Nanobody design against the toxin RelE

This site on RelE, an addiction module toxin from Bacteroidota, poses a problem of mixed chemistry. Flexible lysines and polar groups sit among aliphatic and aromatic side chains, spread mostly over strands and loops, and a binder has to make up for the water it displaces from them. The binder here is a 122-residue nanobody. All structures and binding effects below come from prediction, not measurement.

Target sequence: MKKLFDISFEDDALEFIEKLEPKAAEKVFKILERAQHEQDPKFFSKLTKSIWEFRIKFFGQEYRLLAFWHTEVKSLVICTHGFEKKTQKTPPNEIKKAEERRKNILKEN

Starting nanobody: QVQLVESGGGLVQPGGSLRLSCAASGFTVGSAFMTWVRQAPGKGPEWIADINIHGETHRDDSTKGRFTISRDNAKNTLYLQMTSLKPEDTALYYCTAEIFTAANIPNGILYRGPGTQVTVSS

The two are predicted to dock like this:
């Protein structure tokens, strides 16, 4: 099966996944792999004009990994960090964190 | 056939309020990433607010909370509630919809309406 995109993980994203219990981490990677092969907004969808999110459900827990598309490397998604979603909306400070990292990584003016 | 038609613009005095509507056909508003954009004469387009398929909204901080995006799935319509209008809000306001497929990610198929004019003047 051909992947739709590759994922590159920033250190904070890997650290978040590594702190999860093993079965939760396994679920995260399973959902990431599905998102790479399926365009299904349940798993991966546009959050803001420039930030995308992976959505993972695991036994009542909801995890998010914030990400963005690289502008020069084709079909590359960069995952900035993850968090456990405790409310219906993505917290504004998580979006701000992802956007600041996006600008630094893409060297945007 | 996908179509977006805005309405609700017009002439309003400073401090006034307007609610813009964006009626959609050919798709459901809940299935698209939708935005409100404005363009003043001689200026580039300015993003105002967006709403994603999950109903989460985000808006430009420069409007200082005066503009609120919402949608009504039953009426298949997107809204922009504007309050405390100022002369610098004078612009053509239009909605956009991005619809994503596996063939088009990360650049969805983009649709926009013709826009509705908002003029804020004494």
């Amino acid at each position: 099966m051909k992947k739709l995109f590759d994922i590159s993980f920033e250190d904070d994203a890997l650290e978040f996944i590594e702190k999860l219990e093993p079965k939760a981490a396994e679920k995260v990677f399973k959902i990431l792999e599905r998102a790479q092969h399926e365009q299904d907004p349940k798993f991966f969808s546009k959050l803001t004009k420039s930030i995308w999110e992976f959505r993972i459900k695991f036994f009542g827990q909801e995890y998010r990994l914030l990400a963005f598309w690289h502008t020069e490397v084709k079909s590359l998604v960069i995952c900035t960090h993850g968090f456990e979603k405790k409310t219906q909306k993505t917290p504004p400070n998580e979006i701000k964190k992802a956007e600041e990292r996006r600008k630094n990584i893409l060297k945007e003016n | 056939q996908v179509q977006l038609v805005e309405s609700g613009g017009g002439l309003v005095q400073p401090g006034g309020s307007l609610r813009l509507s964006c009626a959609a056909s050919g798709f459901t508003v809940g299935s698209a990433f939708m935005t409100w954009v404005r363009q003043a004469p001689g200026k580039g387009p300015e993003w105002i607010a967006d709403i994603n398929i999950h109903g989460e909204t985000h808006r430009d901080d420069s409007t200082k909370g005066r503009f609120t995006i919402s949608r009504d799935n039953a009426k298949n319509t997107l809204y922009l509630q504007m309050t405390s209008l100022k002369p610098e809000d004078t612009a053509l306001y239009y909605c956009t919809a991005e619809i994503f497929t596996a063939a088009n990610i990360p650049n969805g198929i983009l649709y926009r309406g013709p826009g509705t004019q908002v003029t804020v003047s004494s």

Residues are numbered sequentially along each chain, not by an antibody scheme. Every mutation is in the nanobody, and each variant is made from and compared with the reference, the best design so far.

The mutation p.Ala102Ser adds a hydroxyl to a CDR3 residue that grazes target Leu4 and Gln39. Predicted target engagement is comparable to the reference, which stays. Serine rests more closely on target Leu4 while binder Ile105 loses target Phe44, possibly an even trade.

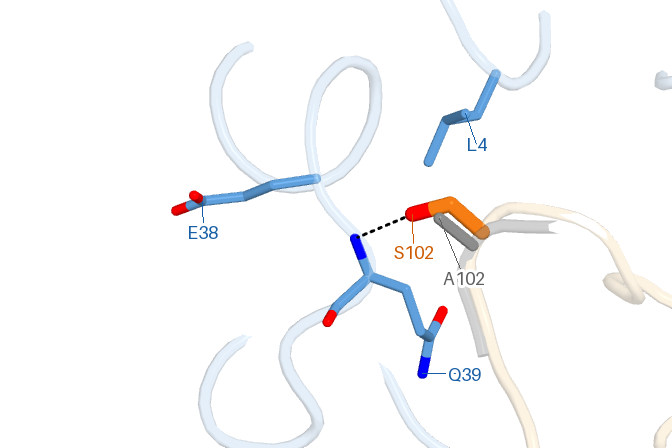
Close-up of p.Ala102Ser, with the old side chain gray, the new one orange, and target Leu4, Glu38 and Gln39 blue. These views use one predicted model apiece and draw its polar contacts as dashes; a bond that most other predictions lack is treated as absent in the text.

In CDR2, p.Glu56Arg reverses a charge that pairs with target Lys85 but also lies near target Glu53. According to the structural model, binding is essentially unaffected, and the mutation is not kept. Arginine lies against target Leu47, and relief of the repulsion may offset the lost salt bridge.

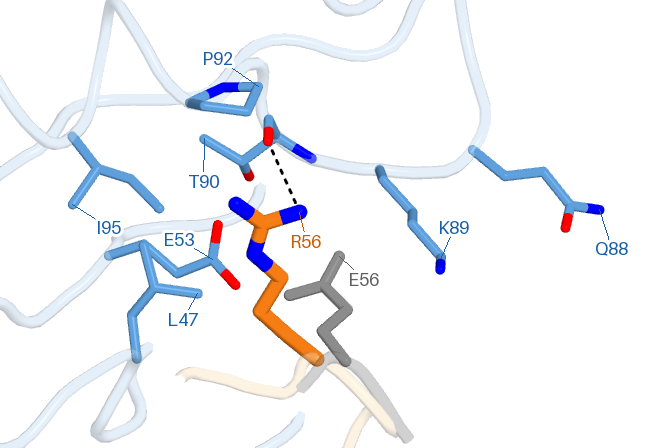
The p.Glu56Arg site with target Leu47, Glu53, Lys89 and Thr90.

In CDR1, p.Phe33Asp puts a short acid in place of a ring resting on target Lys46 and Thr48. The variant is predicted to be a severely compromised binder and is dropped. No reliable binding arrangement emerges, suggesting that a charge complementary to the lysine cannot replace the ring's packing.

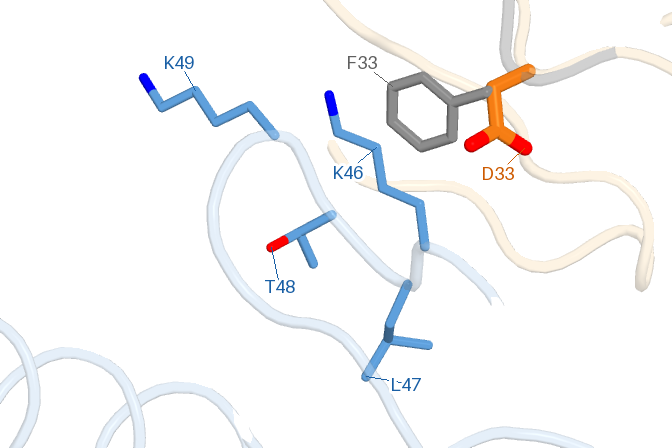
The p.Phe33Asp variant laid onto the reference pose, beside target Lys46 to Lys49.

The mutation p.Phe33Gln offers the same target residues, Lys46 and Thr48, a neutral amide instead of the ring. Taken on its own, it appears to disfavor modelled binding strongly, so Phe33 stays. Placement of the nanobody is again uncertain. Both results point to the missing ring, more than charge, as the likely cause.

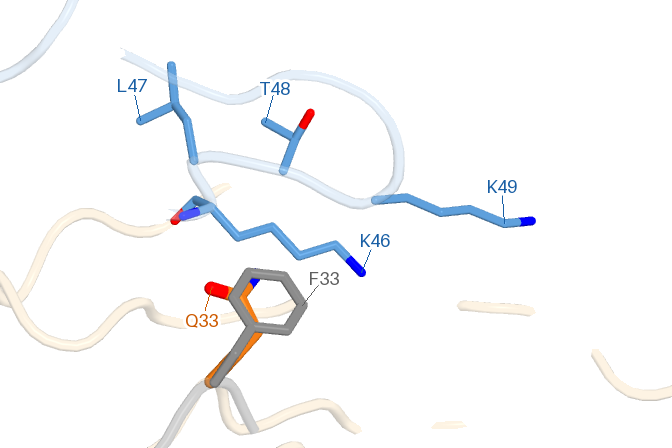
The p.Phe33Gln site with target Lys46 to Lys49.

In CDR2, p.Thr57Gly removes a side chain with no consistent target contact. Carrying it, the computed complex appears about as stable as the reference, which is retained. Glycine brushes target Lys89, and binder Glu56 now meets that lysine and loses its proximity to target Glu53, apparently to little net effect.

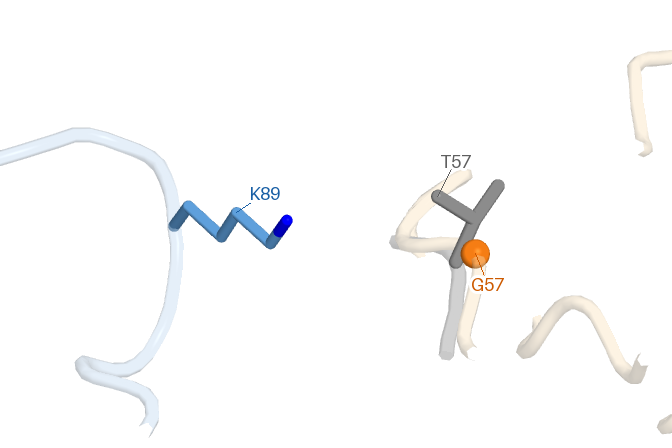
The p.Thr57Gly site with target Lys89.

In CDR3, p.Pro106Arg replaces a proline lying against target Trp69. Predicted engagement improves, and this variant becomes the reference. Arginine keeps the tryptophan contact and adds a hydrogen bond to the backbone of target His70, a plausible source of the gain. Binder Ile105 also shifts from target Phe44 and Trp52 to Leu4.

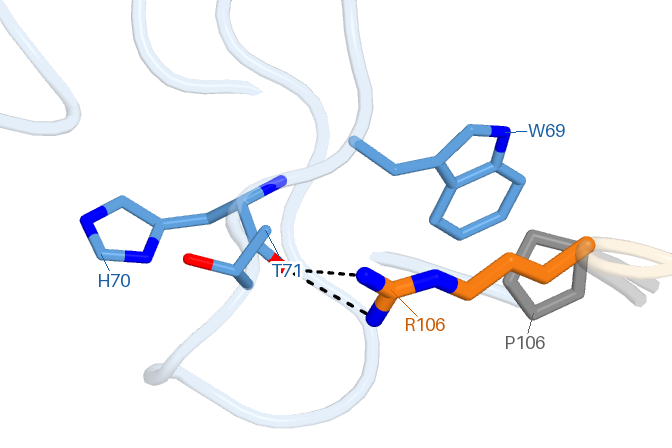
The p.Pro106Arg site with target Trp69, His70 and Thr71.

The mutation p.His58Phe changes a CDR2 ring that touches target Leu47, Thr48 and Ile95 and hydrogen-bonds to the Leu47 backbone. According to the structural model, binding increases, and the mutation is carried forward. Phenylalanine covers the same residues without the hydrogen bond, so this largely nonpolar patch probably suits a ring that sheds water easily.

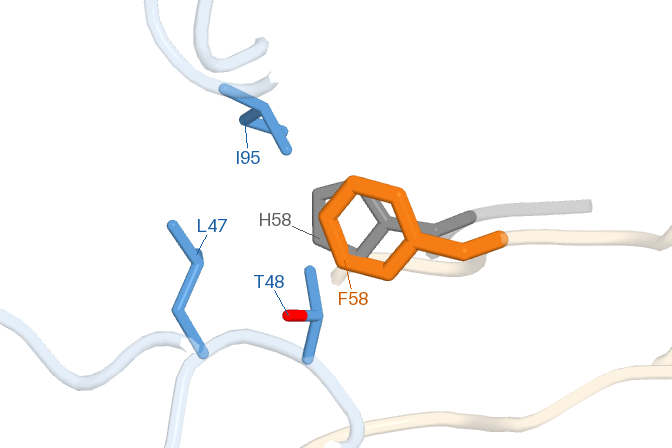
The p.His58Phe site with target Leu47, Thr48 and Ile95.

With p.Phe58Tyr, the ring on target Leu47, Thr48 and Ile95 acquires a hydroxyl. The variant behaves as a weaker binder in the prediction and is set aside. Tyrosine keeps that packing, reaches target Lys89 and hydrogen-bonds to the backbone of target Thr90. However, binder Glu56 loses the hydrogen bonds it makes to Thr90 in the reference, so the hydroxyl may displace a better partner.

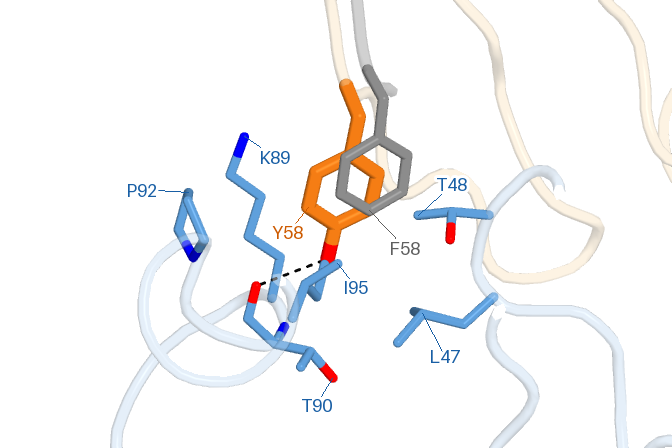
The p.Phe58Tyr site with target Leu47, Thr48, Lys89, Thr90 and Ile95.

In CDR3, p.Glu98Asp shortens the acid that forms a salt bridge with target Lys46. On its own, it is predicted to disfavor binding, and Glu98 stays. The bridge survives, while binder Glu56 loses its pairing with target Lys85 and binder Ile105 gains target Phe5. The shorter reach may shift the interface, though the local contacts do not explain the loss.

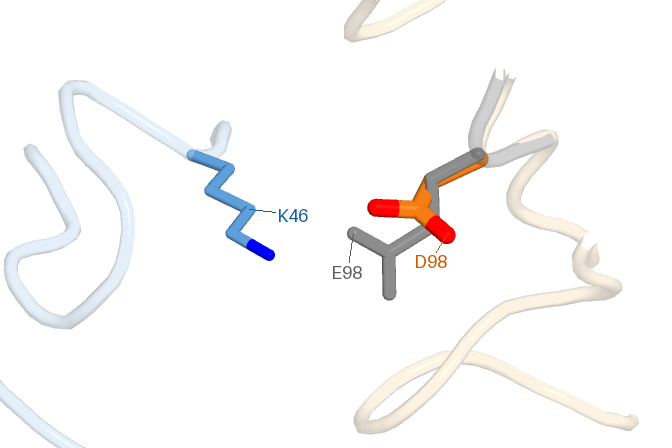
The p.Glu98Asp site with target Lys46.

The variant p.Asn52Arg + p.Phe58Tyr alters both a CDR2 asparagine hydrogen-bonded to the backbone of target Leu47 and the ring on target Leu47, Thr48 and Ile95. The modelled complex appears far less stable than the reference, and neither mutation is kept. Arginine retains the backbone bond, but Tyr58 has no lasting target contact. The bulky arginine may crowd the ring away, although its effect is not isolated.

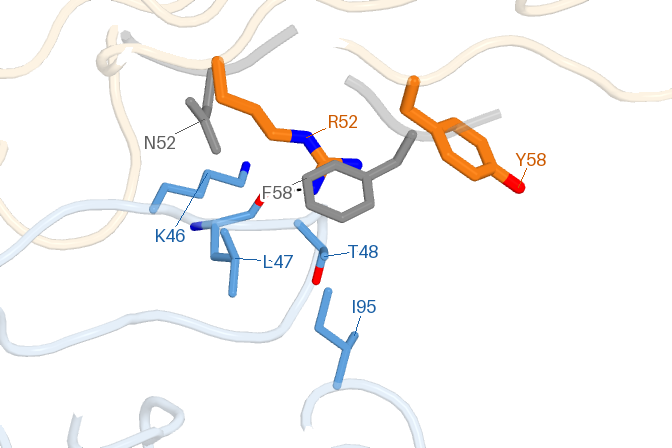
The p.Asn52Arg + p.Phe58Tyr sites with target Lys46, Leu47, Thr48 and Ile95.

In CDR2, p.His54Phe replaces an imidazole that hydrogen-bonds to target Ser45, Arg55 and the Pro41 backbone. Predicted engagement is sharply reduced, so the reference stands. Phenylalanine still touches Ser45 and Arg55 but cannot make those bonds, probably leaving polar groups unsatisfied.

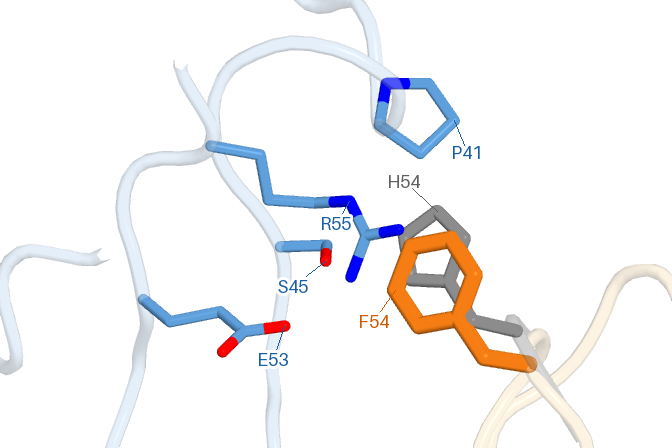
The p.His54Phe site with target Pro41, Ser45, Glu53 and Arg55.

The mutation p.Arg106Leu swaps out the side chain that lies on target Trp69 and bonds to the His70 backbone. In the structural model, binding decreases greatly, and Arg106 stays. Leucine contacts target Phe5 and Trp69 but, like the original proline, lacks the hydrogen bond, which supports that bond as the source of arginine's advantage.

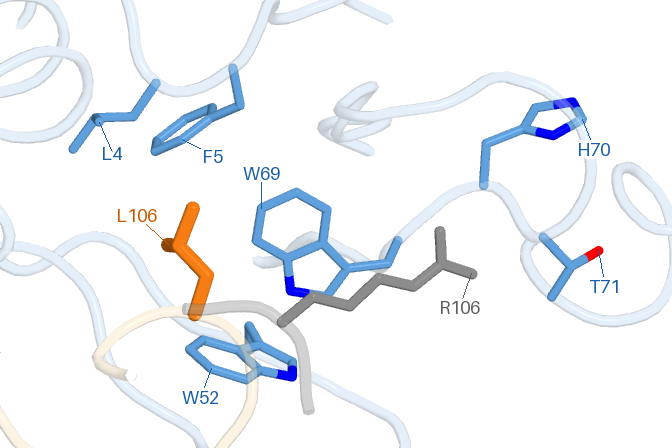
The p.Arg106Leu site with target Phe5, Trp69 and His70.

With p.His54Tyr, a phenol replaces the histidine bonded to target Pro41, Ser45 and Arg55. The variant is predicted to be a much poorer binder and is discarded. Tyrosine preserves the bond to the Pro41 backbone but only leans on Ser45 and Arg55. As with phenylalanine here, binder Glu56 loses a hydrogen bond to target Thr90. Histidine's compact shape and ring nitrogens seem to fit this network better than either larger ring.

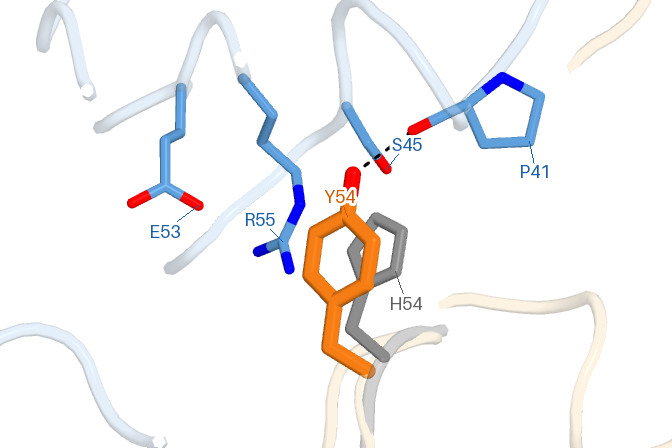
The p.His54Tyr site with target Pro41, Ser45, Glu53 and Arg55.

The variant p.Ile53Val + p.Ala102Ser trims a CDR2 residue seated on target Pro41 and Ser45 and adds a hydroxyl to one that skims target Gln39. Together, the mutations are predicted to favor binding, and both enter the reference. Val53 only grazes the same partners, and Ser102 stays in light contact with Gln39, so the contacts do not explain the gain. The earlier neutral result for serine hints at valine, but that comes from a different background and valine is not tested alone.

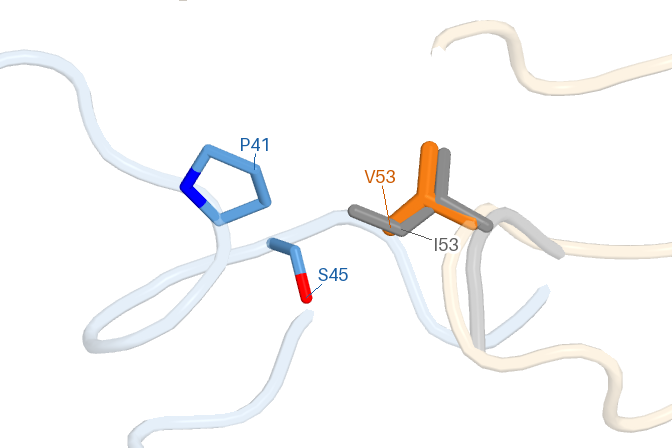
The p.Ile53Val site with target Pro41 and Ser45.

The variant p.Asn52Trp + p.Phe100Val enlarges the residue bonded to the backbone of target Leu47 and shrinks a CDR3 residue lying on target Lys46 and Trp52. Carrying both, the computed complex appears far less stable, and the reference is unchanged. No dependable pose is found. Crowding at binder position 52, lost packing at position 100, or both could be responsible.

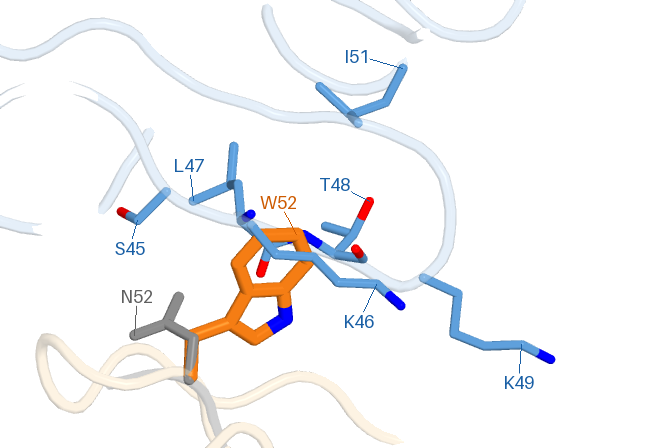
The p.Asn52Trp site, with the variant laid onto the reference pose, beside target Ser45 to Lys49 and Ile51.

In CDR3, p.Ile105Met replaces a branched side chain touching target Leu4, Gln39 and Trp69. Predicted engagement is comparable to the reference, so Ile105 remains. Methionine keeps those contacts and adds target Phe5, while binder Ser102 settles against target Leu4. This patch seems to accept either nonpolar shape.

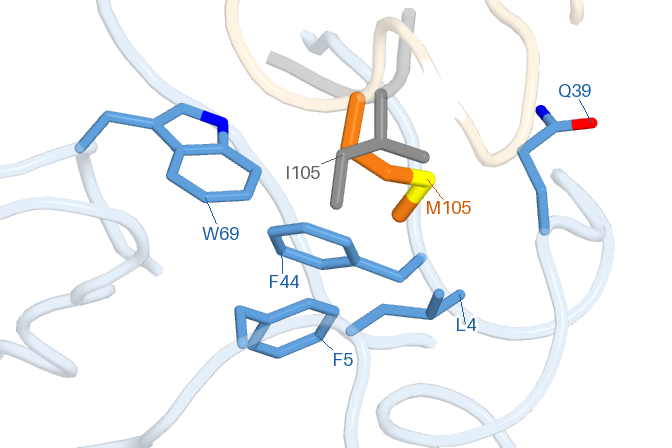
The p.Ile105Met site with target Leu4, Phe5, Gln39, Phe44 and Trp69.

The best design overall is p.Ile53Val + p.His58Phe + p.Ala102Ser + p.Pro106Arg. It is predicted to bind far better than the starting nanobody, and its interface is modelled with confidence.

Final sequence: QVQLVESGGGLVQPGGSLRLSCAASGFTVGSAFMTWVRQAPGKGPEWIADINVHGETFRDDSTKGRFTISRDNAKNTLYLQMTSLKPEDTALYYCTAEIFTSANIRNGILYRGPGTQVTVSS

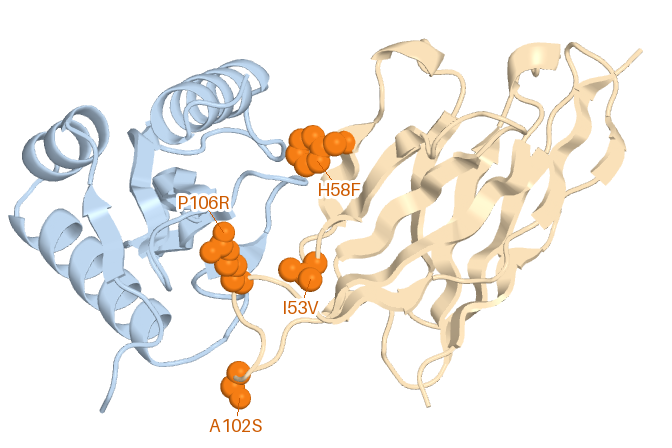
The whole final complex, with the target pale blue, the nanobody pale orange and the side chains that differ from the start as orange spheres.

The predictions favor a binder that covers the target's Lys46 to Lys49 stretch with aromatic side chains: Phe33, Phe58, Phe100 and framework Trp47. The evidence is direct for the first two, whereas Phe100 changes only in a pair and Trp47 is untested. Around these rings, the favored polar residues are His54 for target Pro41, Ser45 and Arg55, the longer acid Glu98 for target Lys46, and Arg106 for target Trp69 and the His70 backbone. Binder Asn52 and Glu56 add hydrogen bonds to target Leu47 and Thr90, respectively. Binder Val53 and Ser102 are favored together, and positions 56, 57 and 105 tolerate the mutations tried in the backgrounds tested.

The predictions argue against aspartate or glutamine at binder position 33, larger rings at 54, polar rings at 58, a shorter acid at 98 and purely nonpolar residues at 106. Bulk at 52 is suspect, though seen only alongside other mutations. Matching each side chain to its local chemistry appears to matter more than adding contacts.